# Recognition of a Winged Helix Surface by a Two-Helix Minibinder

A single tryptophan stands out among the mostly small or polar side chains of this site on a winged helix family transcriptional regulator from Photobacterium sanctipauli. It lies in a loop, ahead of two valines and a threonine that lead into a serine-rich helix.

Target sequence: MDPNQQQITRISDNYSLKISRSECLIVRLLASTPNQAVSREILLEKCWTGKVVTSSSLNVAIKHIRSAFSSLGAEDIIVTEPKKGLFTEDTKWPTERYSVTS

Starting sequence of the 72-residue minibinder: NLSPKEMDELMEKMLKLYKLRREEEAAAKEVEAAIEKYKYRDPAKVSKAYDKFMRLEEKYSDLAAEVKAMLQ

Modelled complex:
């Protein structure tokens, strides 16, 4: 299977919502560094590697990820720390309730 | 290093990048508005706005890669 099939799946009922490859990478990166703010520059570099994109790309991606998790019942997954970046809290990360596949 | 023809091509591509960036930014605002207005009432409008933004992002990224290669 091409890893381009990216989705957020709620484990309780296997309901899935489609997300982009970059969005999948964002979620994985933030989940791997809980409670540590990741700068917008690092997110752009790591999640759009080799692509020249704008800050609009990251803004839309974050809003879309938040909307997707909210639709699945998970609020406040990604926290914005002004001037430092974005992070997840290890007490709020829902790895037992949701899976993110690429 | 660039020929006069290549310089003309570069300038044309840079102007196109500027226009694409502005279109992408407008589409990004449309996605934000669609999420706020239609998230639960008409998800198709959110998907439509998101797809439009993603197409513009890809066009921008592809053209930017061409320009970057011309400058290397």
């Amino acid at each position: 299977m091409d890893p381009n099939q990216q989705q957020i799946t709620r484990i309780s009922d296997n309901y899935s919502l489609k997300i982009s490859r970059s969005e999948c990478l964002i979620v994985r990166l933030l989940a791997s560094t809980p409670n540590q703010a990741v700068s917008r520059e690092i997110l752009l570099e790591k999640c759009w590697t080799g692509k020249v994109v704008t800050s609009s790309s990251l803004n839309v991606a974050i809003k879309h990820i938040r909307s997707a998790f909210s639709s699945l019942g998970a609020e406040d997954i990604i926290v914005t720390e002004p001037k430092k970046g974005l992070f997840t809290e290890d007490t709020k990360w829902p790895t037992e309730r949701y899976s993110v596949t690429s | 290093n660039l020929s006069p023809k290549e310089m003309d091509e570069l300038m044309e591509k840079m102007l196109k990048l500027y226009k694409l960036r502005r279109e992408e930014e407008a589409a990004a605002k449309e996605v934000e508005a669609a999420i706020e207005k239609y998230k639960y009432r008409d998800p198709a409008k959110v998907s439509k706005a998101y797809d439009k933004f993603m197409r513009l992002e890809e066009k921008y990224s592809d053209l930017a890669a061409e320009v970057k290669a011309m400058l290397q």

All structures were computed, and every verdict on binding came from a prediction about the interface, not an experiment. Each variant was made from the best design so far, called the reference, and compared with it.

## The binder's connecting loop and outer surface

The first variant combined N1->H, Y18->E, K39->G and M70->L. Only K39, in the loop between the binder's helices, had reached the target, grazing its S67 and S70. The variant was a better predicted binder and became the reference. G39 merely brushed target S67 and S71, so the contacts did not explain the gain, and no single mutation could be credited.

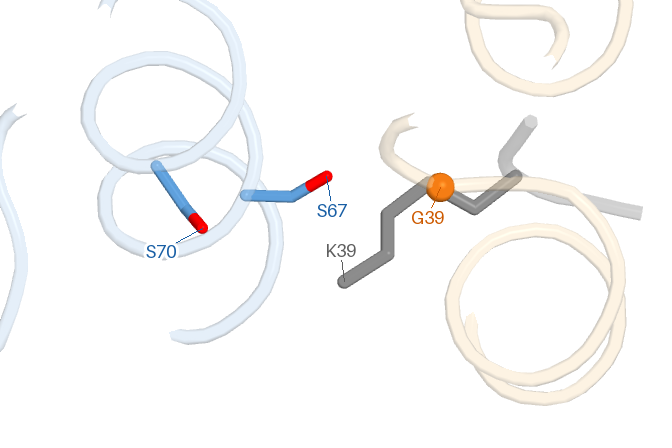
K39->G near target S67 and S70, with the old side chain gray, the new one orange and target residues blue. Only one of the repeated predictions is pictured each time, with dashes for its possible hydrogen bonds; the text follows the consensus of the predictions, so the two can differ.

## Along the target helix

F53->M replaced a ring on the binder's second helix that lay against target S56, S57 and V60. This was expected to reduce affinity sharply. Methionine retained only V60, suggesting that a flexible chain covered this stretch less well than a broad, flat ring.

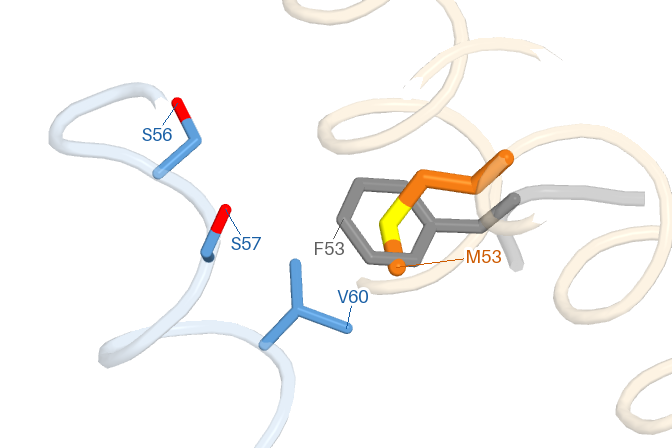
F53->M with target S56, S57 and V60.

One turn along, E57->M removed a glutamate that touched target V53 and hydrogen-bonded to target S57. The result was a poorer predicted binder. Methionine still rested against the serine but made no hydrogen bond, a likely cause of the loss.

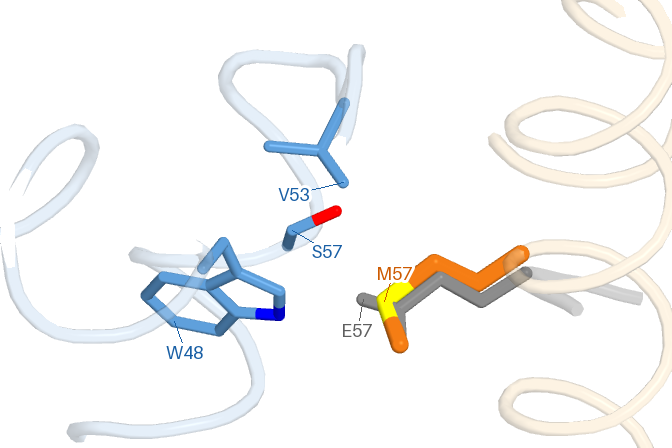
E57->M with target W48, V53 and S57.

On the binder's first helix, E24->R and E25->K reversed two charges. E24 had hydrogen-bonded to target T54, while E25 had skimmed target S56. The pair was expected to hurt. The hydrogen bond disappeared, binder F53 drew away from both target serines, and binder Y60 left target V52. New contacts farther off, including a salt bridge from binder E32 to target K63, apparently did not compensate.

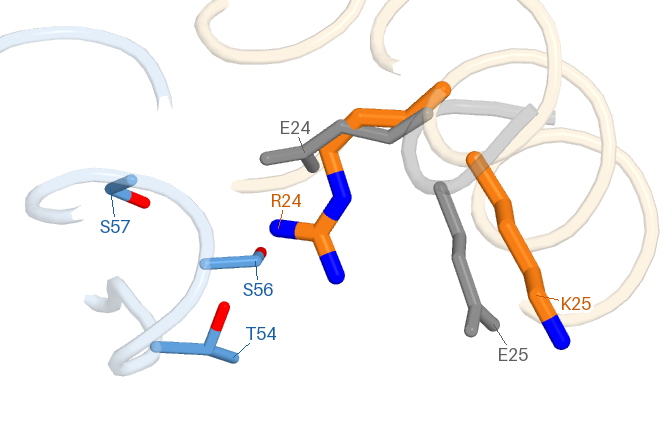
E24->R and E25->K with target T54, S56 and S57.

I35->R, F53->Y, E57->Y and A64->R spanned the interface. Besides the contacts of F53 and E57, they involved I35, lying against target K63 and S67, and A64, against target V52. The predicted loss was large, and the binder could not be placed reliably. Larger side chains at occupied positions may have crowded the interface, but the blame could not be apportioned.

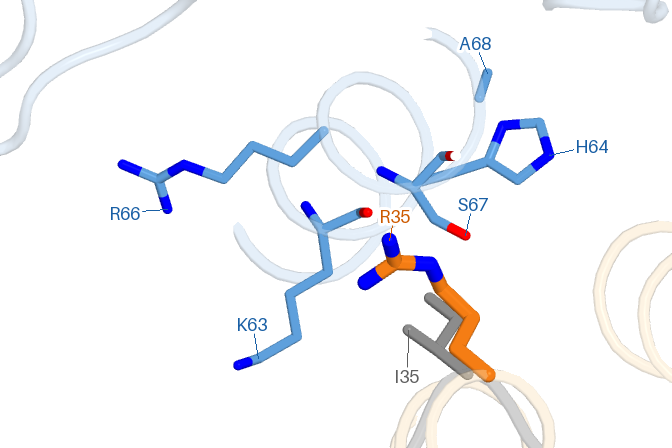
I35->R, laid onto the reference pose, with target K63, H64, R66, S67 and A68.

E24->K and E32->N replaced the glutamates that met target T54 and K63, respectively. This variant was expected to be a much weaker binder, and no dependable bound arrangement emerged. Removing negative charge and adding positive charge may have suited this lysine-bearing site poorly.

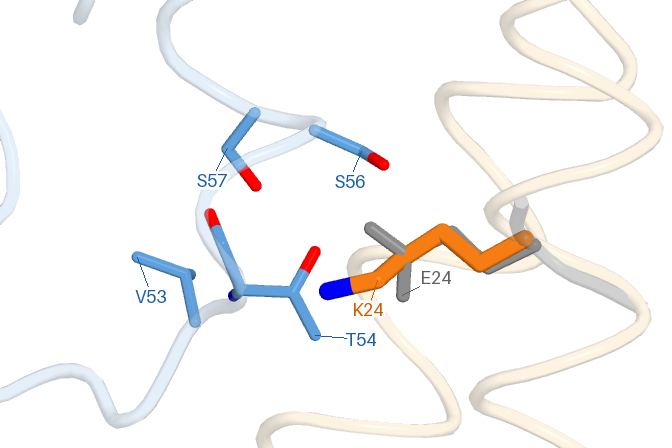
E24->K, laid onto the reference pose, with target V53, T54, S56 and S57.

E24->S, made alone, shortened the side chain bonded to target T54. Predicted binding hardly changed, and the reference stood. Serine only grazed the threonine, but binder E57 now hydrogen-bonded to its side chain and backbone, perhaps making up the difference.

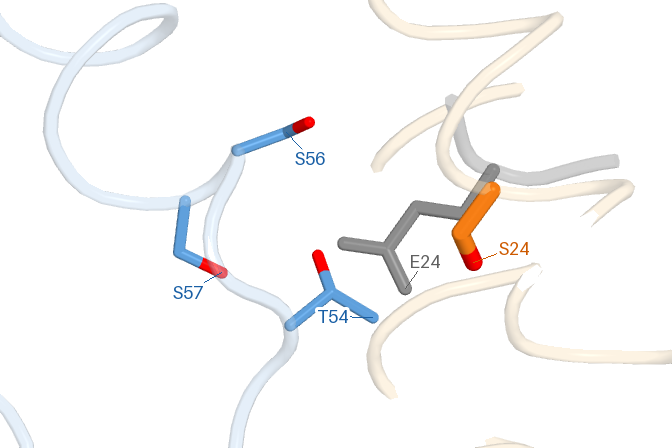
E24->S with target T54, S56 and S57.

## The target's E23 and H64 patch and helix end

Y50->H changed a second-helix tyrosine that hydrogen-bonded to target E23 and nestled against target E23, V60 and H64. The mutation was expected to enhance affinity and was carried forward. Histidine kept the bond to E23 and added one to H64. Elsewhere, binder E32 formed a salt bridge with target K63, binder M54 met target S20, and binder E57 hydrogen-bonded to the target's tryptophan, W48. The smaller ring may have let this particular design settle more favorably.

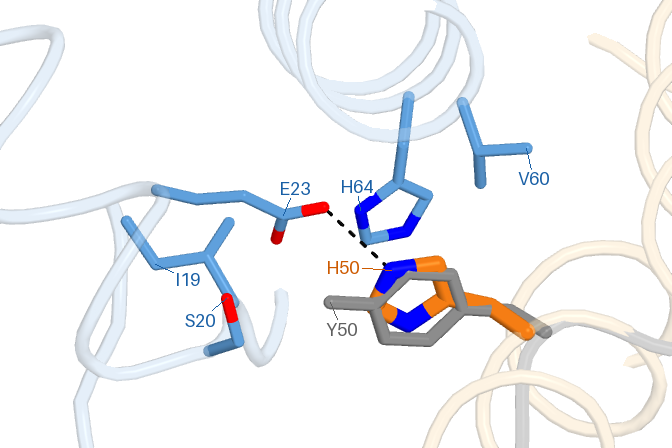
Y50->H with target I19, S20, E23, V60 and H64.

Y40->P and M54->L altered a loop residue that brushed target S71 and a second-helix residue resting on target S20. The pair brought a predicted gain and gave the next reference. Proline sat more firmly against S71 and leucine kept S20, although some contacts lapsed, including the hydrogen bond from binder H50 to target H64. Reduced flexibility may have contributed, but neither mutation was tested alone.

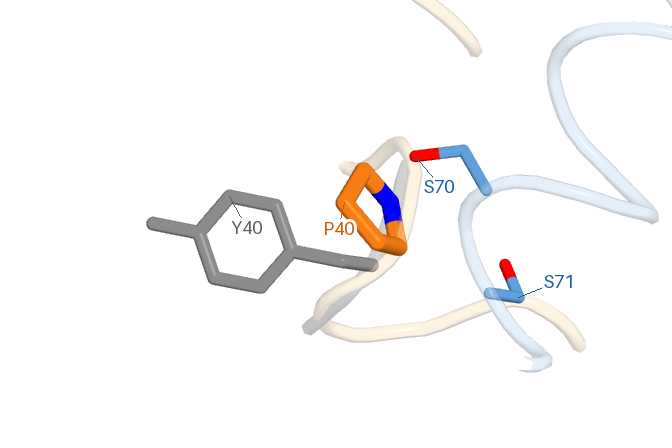
Y40->P with target S70 and S71.

## The target loop and its surroundings

E24->S was then made in this reference, where the glutamate still lay against target T54 and hydrogen-bonded to it. Expected affinity stayed about level, so E24 remained. Binder E57 again took up the threonine, this time relinquishing target W48, in what looked like an even exchange.

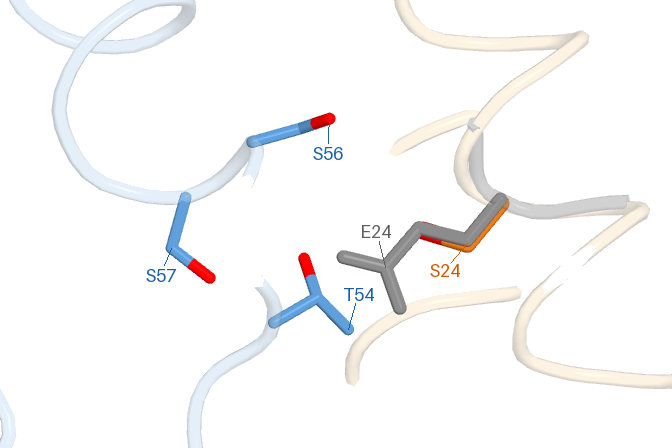
E24->S beside target T54, S56 and S57.

V46->L, L54->T, E57->I and A64->L ran along the second helix. V46 had grazed target H64 and S67, L54 and A64 had touched target S20 and V52, respectively, and E57 had bonded to target W48 and S57. The variant was a poorer predicted binder. Isoleucine met target V53 but could make neither hydrogen bond, threonine scarcely reached S20, and binder E24 lost target T54. Missing polar contacts would fit the result of E57->M, though the other mutations may have mattered too.

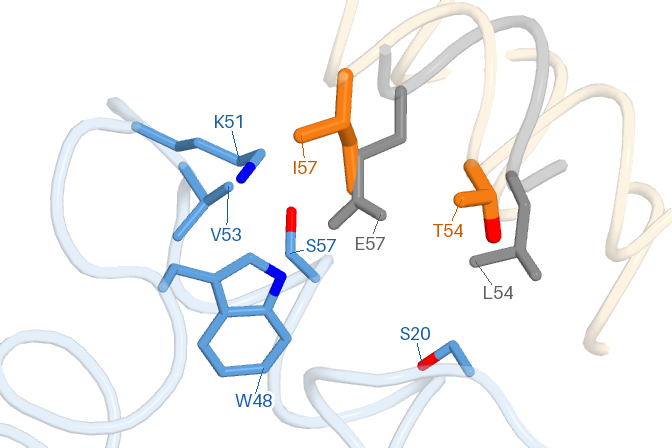
E57->I and L54->T with target S20, W48, K51, V53 and S57.

A28->Q, P40->D, H50->T and Y60->H came together. A28, on the first helix, had lightly touched target S56 and V60; P40 had met target S71, H50 target E23 and H64, and Y60 target T54. The combination was expected to hurt greatly. Q28 and D40 gained hydrogen bonds to the target helix, but D40 approached the like charge of target E75. Binder T50 made no bond to E23, binder H60 scarcely reached T54, and the salt bridge to target K63 broke. Repulsion and lost contacts plausibly outweighed the new bonds.

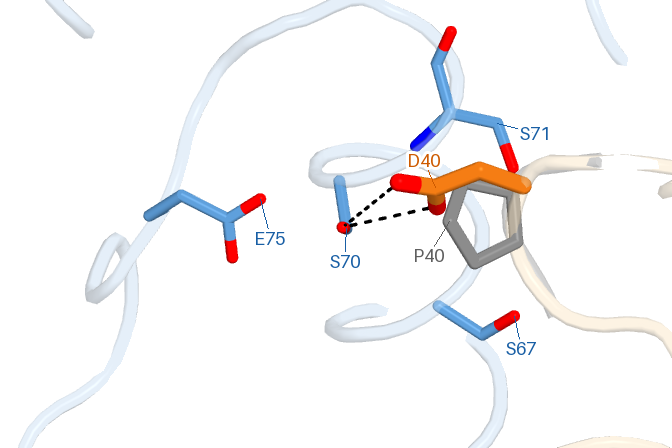
P40->D with target S67, S70, S71 and E75.

E24->F and Y60->W enlarged two binder residues that both touched target T54. The predicted effect was about neutral, and neither was kept. Phenylalanine made only glancing contact, whereas tryptophan spread over target V52, V53 and T54. Wider nonpolar coverage may have offset the hydrogen bonds lost at target T54 and W48.

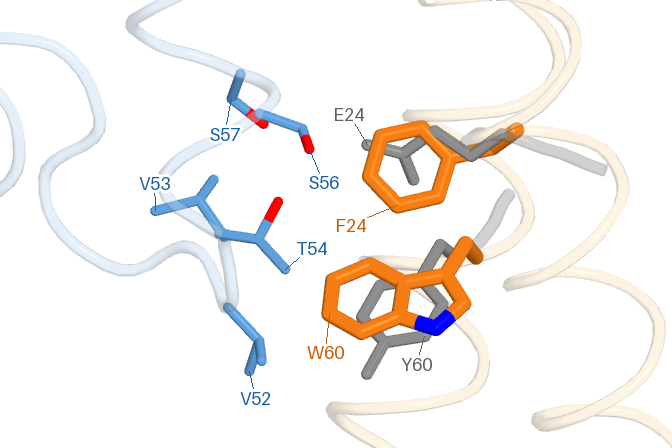
Y60->W and E24->F with target V52, V53, T54, S56 and S57.

## The rim of the site

P40->N replaced the loop proline resting on target S71. Predicted affinity was essentially unchanged, and proline stayed. Asparagine held the same contact, suggesting that the rigid ring was not essential.

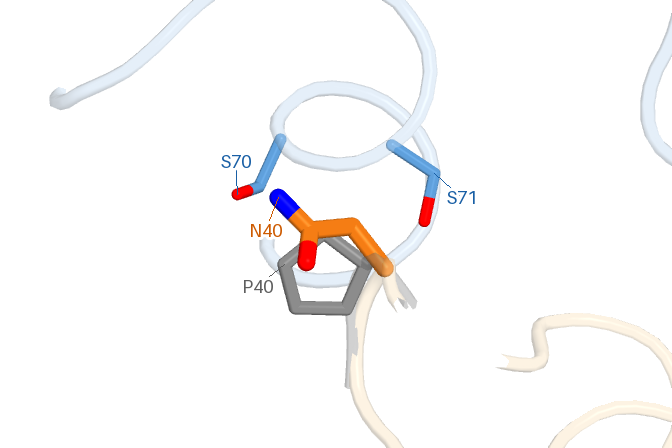
P40->N with target S70 and S71.

D51->S removed a second-helix aspartate that formed a salt bridge with K18 on a target strand. It was expected neither to help nor to hurt appreciably, and was not adopted. Serine made no lasting contact, while binder K68 reached target V52. The bridge may have been worth little, as is common where water competes for charges.

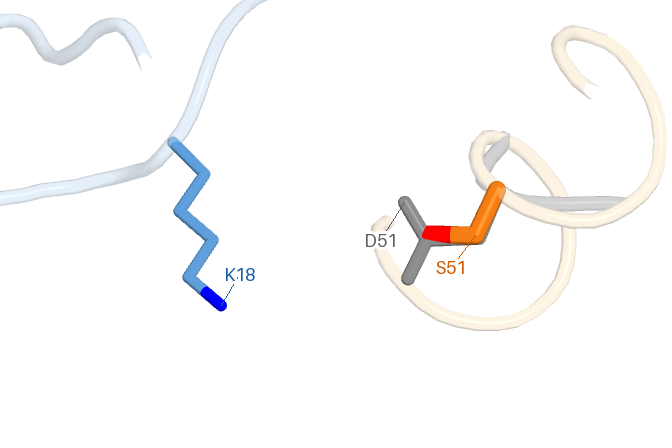
D51->S with target K18.

## Beside target E23 and H64

H50->Y restored tyrosine where histidine had bonded to target E23 and leaned on target H64. The variant was a comparable predicted binder, so histidine remained. Tyrosine kept both contacts and also touched target V60 and A61. Histidine's earlier advantage therefore seemed to depend on the surrounding design, which had since changed at positions 40 and 54.

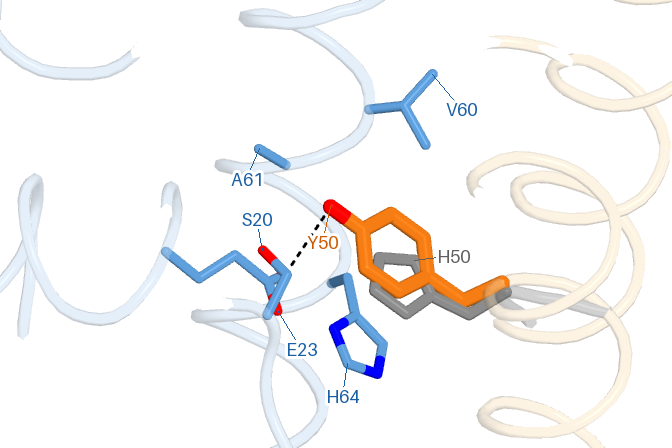
H50->Y with target S20, E23, V60, A61 and H64.

H50->N exchanged the ring facing target E23 and H64 for a small amide. Predicted binding was much the same, and the reference was retained. Asparagine hydrogen-bonded to both residues, suggesting that a polar group able to reach E23 mattered more than aromaticity.

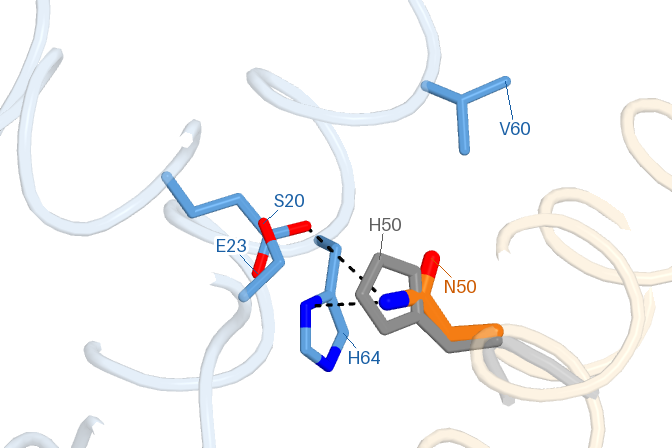
H50->N with target S20, E23, V60 and H64.

## The whole interface

The best design was the ninth variant, carrying N1->H, Y18->E, K39->G, Y40->P, Y50->H, M54->L and M70->L. It was expected to be a far stronger binder than the starting design, and its interface was modelled with confidence.

Final sequence: HLSPKEMDELMEKMLKLEKLRREEEAAAKEVEAAIEKYGPRDPAKVSKAHDKFLRLEEKYSDLAAEVKALLQ

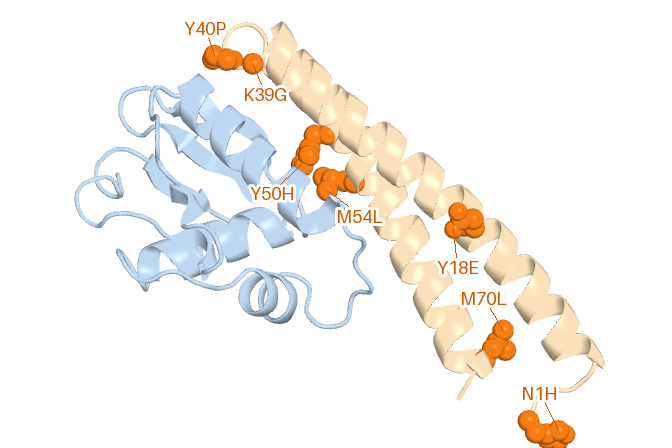
The final complex, with the target pale blue, the binder pale orange and side chains that differ from the start as orange spheres.

The predictions most clearly favored a broad ring at binder position 53, covering target S56 and V60, and a glutamate at 57, hydrogen-bonding to target S57 and W48. At binder position 50 they accepted histidine, tyrosine or asparagine, each bonded to target E23. Around this center, binder E32 and I35 met target K63, binder L54 met target S20, and binder Y60 and A64 lay along the target loop, though their separate contributions were not established.

Binder positions 24, 40 and 51 tolerated some substitution. The predictions disfavored methionine at 53 and nonpolar replacements at 57. On the less certain evidence of combined mutations, they also argued against positive charge around 24, an acid at 40 near target E75, and enlarging several interface side chains at once.